# Fitting a helical minibinder to PemK

The target is the growth inhibitor PemK from Burkholderiaceae, and the site poses a problem of mixed chemistry. Isoleucines and valines lie beside arginines and exposed backbone, so a binder must cover greasy surface while accommodating the polar groups next to it. All structures and outcomes here come from computation, and none from experiment.

Target sequence: MDDGIPEAGEVWWVQLAPTMGAEQSGKRPFLVISPKAVNGVIHRVIGVTISRTNHEWQTEIPLSTLPEPCVAQADQIRSVDIEARNAEFRGHKVTEAELESVREAVRPLIGL

Starting binder, the first parent sequence: SREELRENIKEIFEDLDEGLDKLRKKLDGSSSSDSDDNSSGSSSSEILEKLKALEKFQEELKKM

The two are predicted to dock like this:
């Protein structure tokens, strides 16, 4: 049953805060890494942004599930209010292995 | 930037802690409302399952 609560592994398009001078402050793809049970309790999602630019950094995880080549950016981890950010699901979900790789890439950053 | 990353991580754990507090208060049967909210079908076992999920996720974020 789809109750509008994002699930881990789903890609949602979210409206990020405008960057100074950037016309491209519209919606960006955002990979949810927090479980649905968490998301429904805190009314936010924890996740990372997705970019088409691959710098081959260790914090970048290639994703194969989206229509275009892209990477998840572990160093762009955030807590996002899905209602305030006009979050939109377009039916894309990463593989379990990709989700776990992103979670693993995030963990070393937590201590920074 | 690294400062932005640290601020984001702080916010993440603050949000997780708030969720834990919310769930723990529901288990304690806080005095604000009765402990029985049947409108959604929530039960102590559902609250415990959510609590376990939240604690597990928080712990996994801290582990290497």

The 64-residue binder uses two helices. On the first, I12 and L16 meet target I46, I9 and F13 meet target I110, and E11 and D15 form salt bridges with target R44. On the second, F57 rests among target I33, S34, P35, V38 and I46. Each design is compared with the parent sequence, the best so far, and every change is in the binder.

## E11Q and L61Y

Built from the parent sequence, the E11Q/L61Y design is predicted to be the weaker binder. Neutral Q11 gives up the salt bridge to target R44 and only grazes S79. On the second helix, Y61 presses against target V106, R107 and I110, which leucine merely brushed, but binder F57 loses target I33 and binder E60 loses its backbone hydrogen bond to R107. The added packing apparently does not repay these losses.

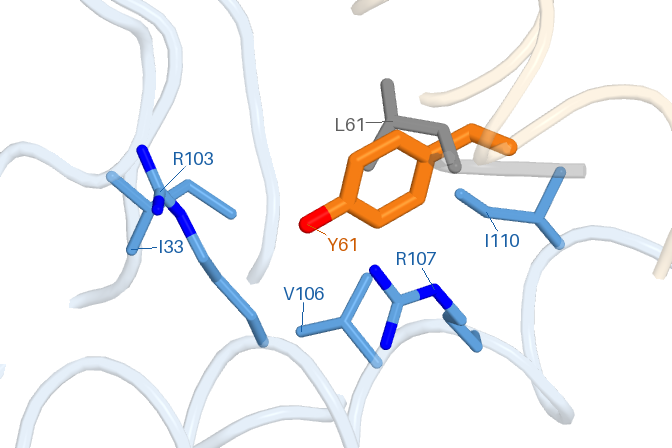
L61Y near target I33, V106, R107 and I110, with the old side chain gray, the new one orange and target residues blue. The close-ups each come from a single predicted structure, whose polar contacts are dashed; the text goes by what most predictions agree on, which may be fewer bonds.

## D15I and L23N

The model classes D15I with L23N as strongly affinity-reducing, and cannot place the binder reliably. In the parent, D15 pairs with target R44 and hydrogen-bonds to S79, while L23 covers target V41. Isoleucine cannot make those polar bonds, and asparagine is a poor partner for valine, so either change could be responsible.

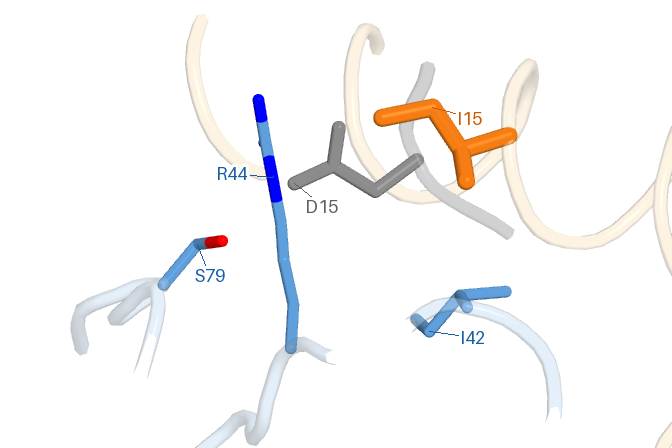
D15I beside target I42, R44 and S79.

## N8D, E11Q and M64W

Following N8D, E11Q and M64W, the complex shows greatly impaired predicted binding, with no dependable arrangement. N8 normally lies against target R78 and hydrogen-bonds to the backbone of I77. Aspartate has a similar shape but lacks the amide hydrogens to donate such a bond. E11Q again removes a charge facing target R44, while the terminal M64 has no lasting contact to lose.

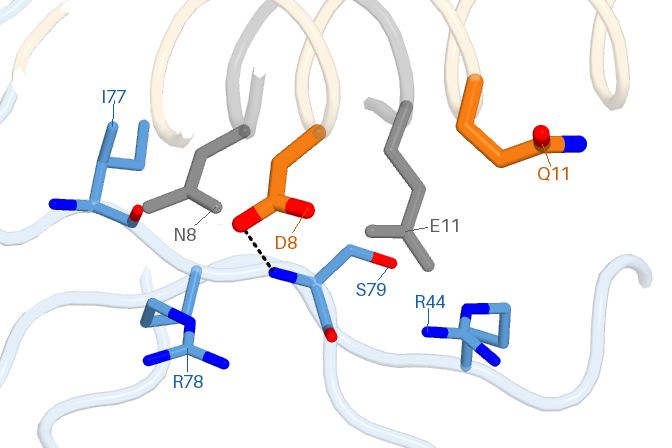
N8D and E11Q with target R44, I77, R78 and S79.

## R6E and N8H

The design carrying R6E and N8H is expected to associate far less readily than the parent sequence, and its position is uncertain. R6 only skims target L112, although reversing its charge could matter at a distance. Histidine can donate a hydrogen bond, but its ring may not reach the target I77 backbone as N8 does.

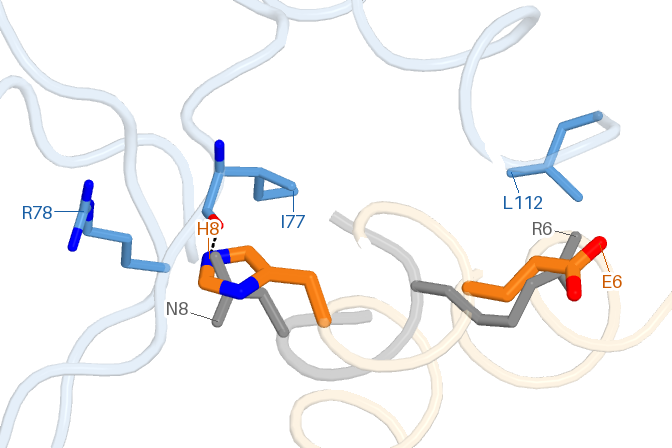
N8H and R6E with target I77, R78 and L112.

## F13Y, L16W and K63V

For F13Y, L16W and K63V, the computed verdict is much worse binding, without a trustworthy complex. In the parent, F13 covers target I110 and L16 covers I46, while K63, near the chain's end, hardly reaches R107. A hydroxyl added to a greasy contact, or a large indole in place of leucine, could each spoil the fit.

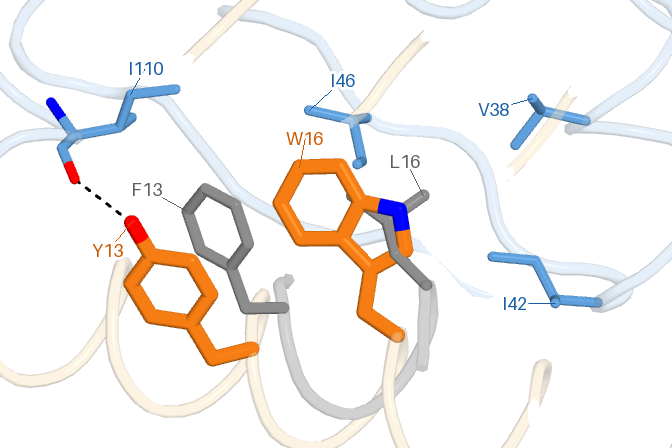
L16W and F13Y among target V38, I42, I46 and I110.

## R6Q and G19Y

With R6Q and G19Y, predicted binding weakens sharply. Q6 skims target L112 as arginine did. Y19 settles against target V41 and I42, which glycine scarcely reached, and binder L5 and L61 gain contact with target L109 and I110, respectively. However, binder N8 loses target R78, E11 loses its salt bridge to R44, and D15 no longer lies against R44. The tyrosine may wedge the first helix away from these arginines, so extra contact need not mean a better fit.

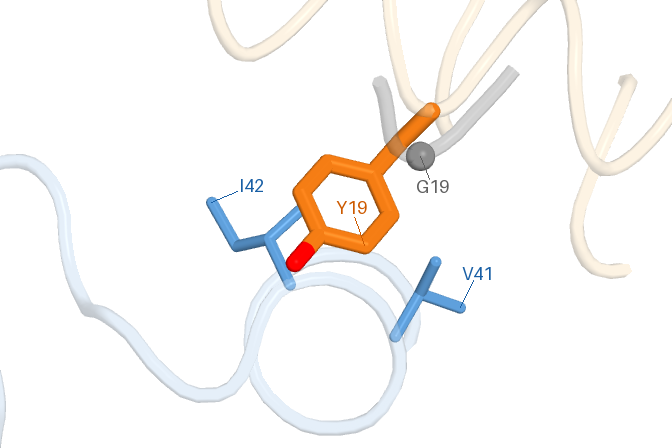
G19Y next to target V41 and I42.

## K50V, F57L and K63R

Made from the parent sequence, the K50V/F57L/K63R design is modelled as a far weaker binder that finds no reliable placement. Leucine probably cannot fill the space F57 occupies between target I33, P35, V38 and I46. Valine also shortens the reach of K50 toward target V41, and K63R keeps a positive charge near target R107. The loss of the ring is a likely cause, though it is not isolated.

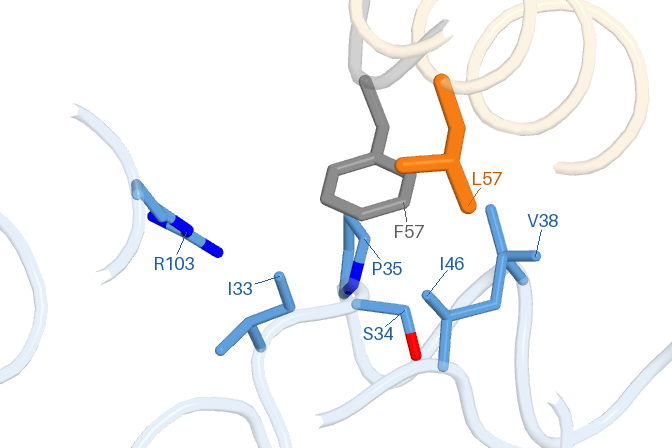
F57L amid target I33, S34, P35, V38 and I46.

## I12W, F13T and L23A

Together, I12W, F13T and L23A are classed as severely affinity-reducing in the prediction, which yields no credible complex. I12 nestles among target I46, I77, R78 and S79, where tryptophan may be too bulky. Threonine and alanine offer less nonpolar surface for target I110 and V41, respectively. Crowding and underfilling could both contribute.

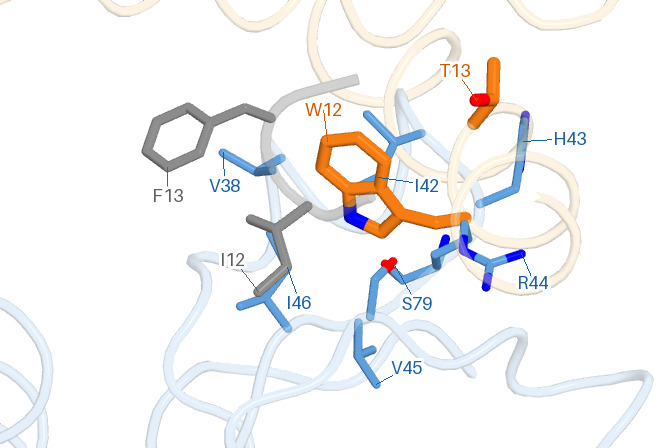
I12W and F13T, laid onto the earlier design's pose, near target I42, R44, I46 and S79.

## D15I and K63G

After D15I and K63G, the complex shows improved predicted binding, and this design becomes the parent sequence. I15 trades aspartate's salt bridge and hydrogen bond for packing against target I42 while staying against R44, whose side chain has a nonpolar stem. G63, like lysine, just brushes target R107. The gain comes even though binder I12 loses target S79, and binder K22 and L54 lose their contacts with V41.

Better nonpolar coverage at position 15 is a plausible explanation, although K63G may contribute. Since D15I is acceptable here, L23N becomes the likelier cause of the earlier pair's setback.

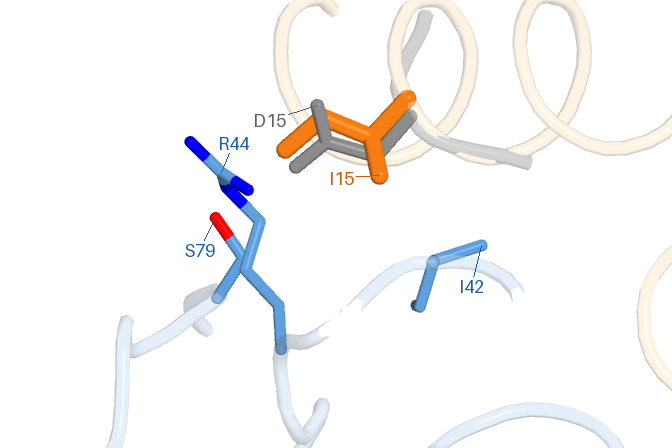
D15I with target I42, R44 and S79.

## R2Y, N8Y and F13W

The R2Y/N8Y/F13W design is predicted to associate much less readily than the new parent, and cannot be positioned with confidence. R2 only grazes target L112, but the other changes put larger rings at established contacts: N8 against target I77 and R78, and F13 against I110. Every design replacing N8 or F13 has fared badly, always alongside other changes, which hints that both need a close fit.

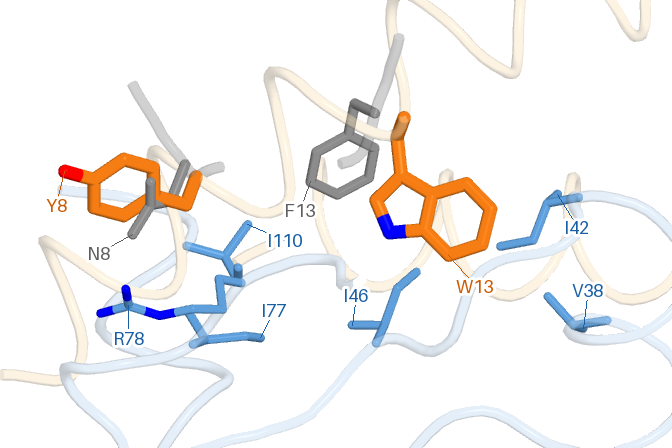
F13W and N8Y, laid onto the earlier design's pose, with target I46, I77, R78 and I110.

## R6V and L23W

The verdict on R6V with L23W is worse computed binding. V6 loses arginine's faint touch on target L112. W23 covers target V41 as leucine did, and binder L54 regains V41. These contacts do not explain the decline, though valine's lower preference for helices might play a part.

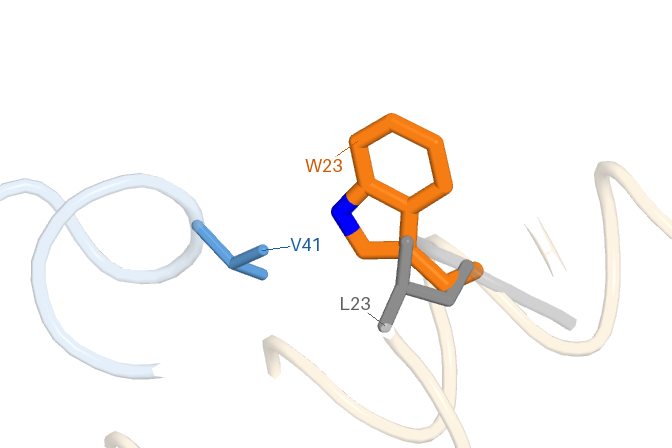
L23W beside target V41.

## S31L, E59A and E60D

With S31L, E59A and E60D, predicted binding improves, and all three pass into the parent sequence. Position 31, at the end of the first helix, and position 59, on the second, make no sustained target contact before or after. D60 keeps the backbone hydrogen bond that E60 made to target R107. Leucine and alanine may stabilize the helices, but the contacts offer no explanation for the gain.

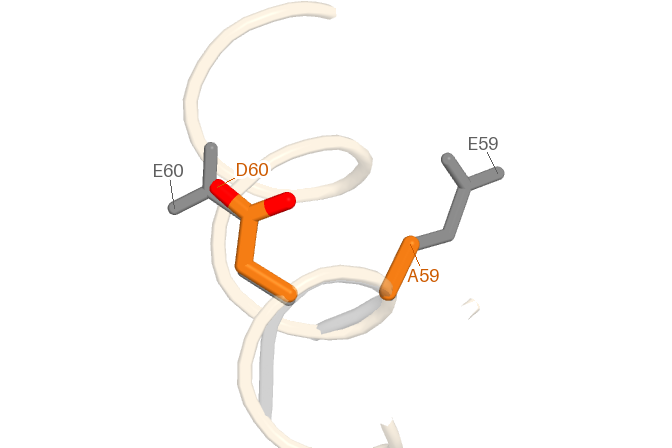
E60D and E59A, with no target residue close enough to draw.

## I9V, E18G and Q58K

Derived from this parent, the I9V/E18G/Q58K design is predicted to bind about equally well, so it is not kept. Valine, one carbon shorter than isoleucine, still meets target I110, although binder L5 loses contact with target D75. Positions 18 and 58 stay clear of the target, which may be why their changes are tolerated.

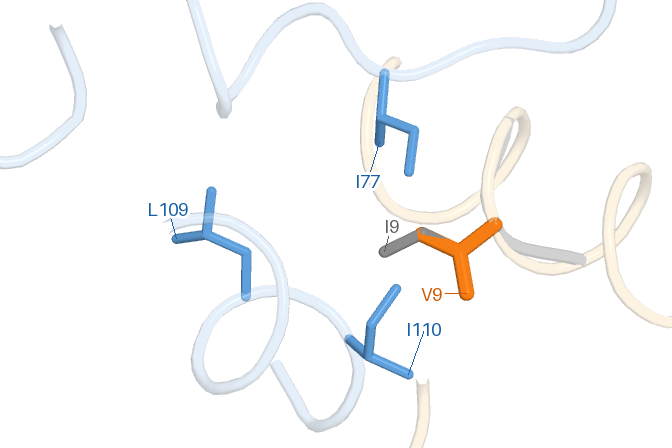
I9V near target I77, L109 and I110.

## I15K, A53G and D60P

The prediction marks I15K, A53G and D60P as heavily affinity-reducing, with no settled binding mode. Lysine brings a positive charge to where I15 meets target I42 and the likewise positive R44. Glycine and proline both tend to disrupt helices, and here they flank binder F57: A53 lightly touches target A37 and V38, and D60 makes the backbone bond to R107. Repulsion and distortion are both plausible.

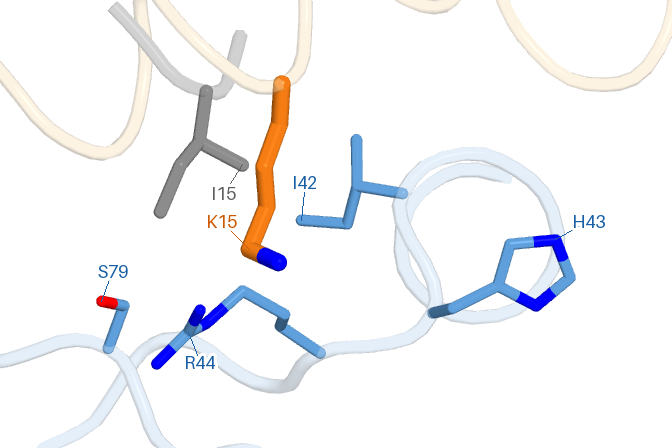
I15K, laid onto the earlier design's pose, beside target I42, H43, R44 and S79.

## I9V and G19A

Following I9V and G19A, modelled binding is essentially unchanged, and the parent sequence stays. V9 again holds target I110, while A19 only grazes V41 and I42, as glycine does. Position 19 seems to have room for a methyl group, though perhaps not for the tyrosine tried earlier.

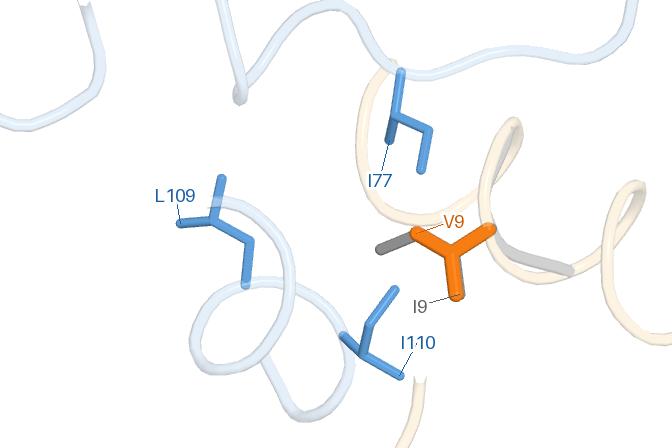
I9V with target I77, L109 and I110.

## S30V, D34G and E55Q

The S30V/D34G/E55Q design is expected to associate about as readily as the parent sequence, and is not adopted. These positions lie in the first helix, the connecting loop and the second helix, respectively. None engages the target consistently with either side chain, which fits the neutral result.

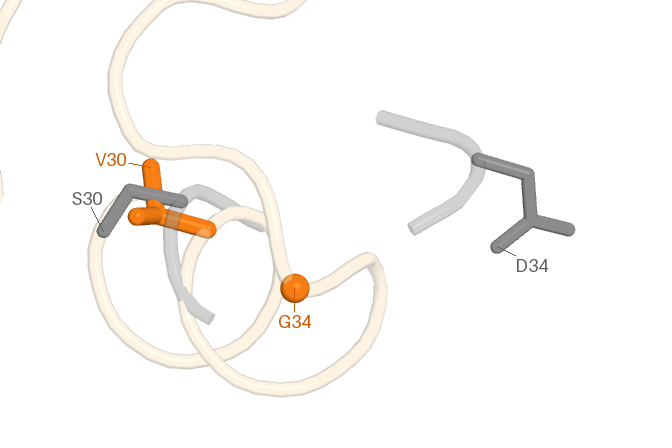
S30V and D34G, with no target residue near enough to show.

## What this target asks of a binder

The best design carries D15I, S31L, E59A, E60D and K63G. It is predicted to bind better than the starting sequence, through a confidently modelled interface.

Final sequence: SREELRENIKEIFEILDEGLDKLRKKLDGSLSSDSDDNSSGSSSSEILEKLKALEKFQADLKGM

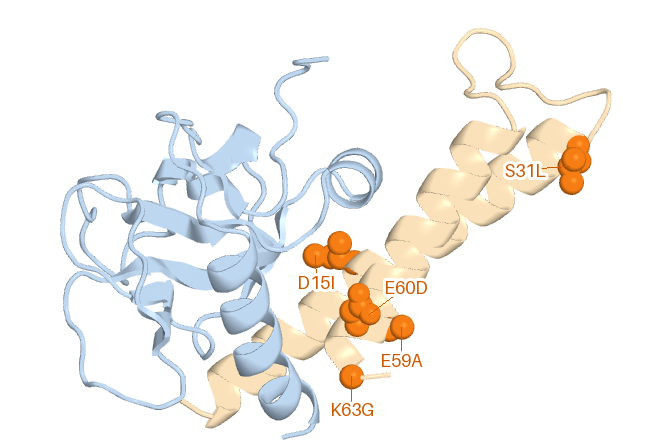
The final complex, with the target pale blue, the binder pale orange and side chains that differ from the start as orange spheres.

The predictions favor a closely fitted nonpolar face on the first helix: I12 and L16 against target I46, I15 against I42 and R44, L23 against V41, F13 against I110, and L5 against D75 and L109. Position 9, also facing target I110, accepts isoleucine or valine, and position 19 accepts glycine or alanine. On the second helix, they favor keeping the aromatic F57 among target I33, P35, V38 and I46, with L54 against V38 and K50 against V41.

Polar links complete the modelled interface. Binder N8 and K22 hydrogen-bond to the backbone of target I77 and V41, respectively, and position 60 makes a backbone hydrogen bond to R107. A salt bridge from position 15 appears dispensable, whereas both designs that neutralize E11 fare worse.

The predictions disfavor designs that replace N8, shrink F57, make position 23 small or polar, crowd the contact face with large rings, set lysine beside target R44, or put proline and glycine into the second helix. Because the changes always come in groups, each of these cautions remains an inference.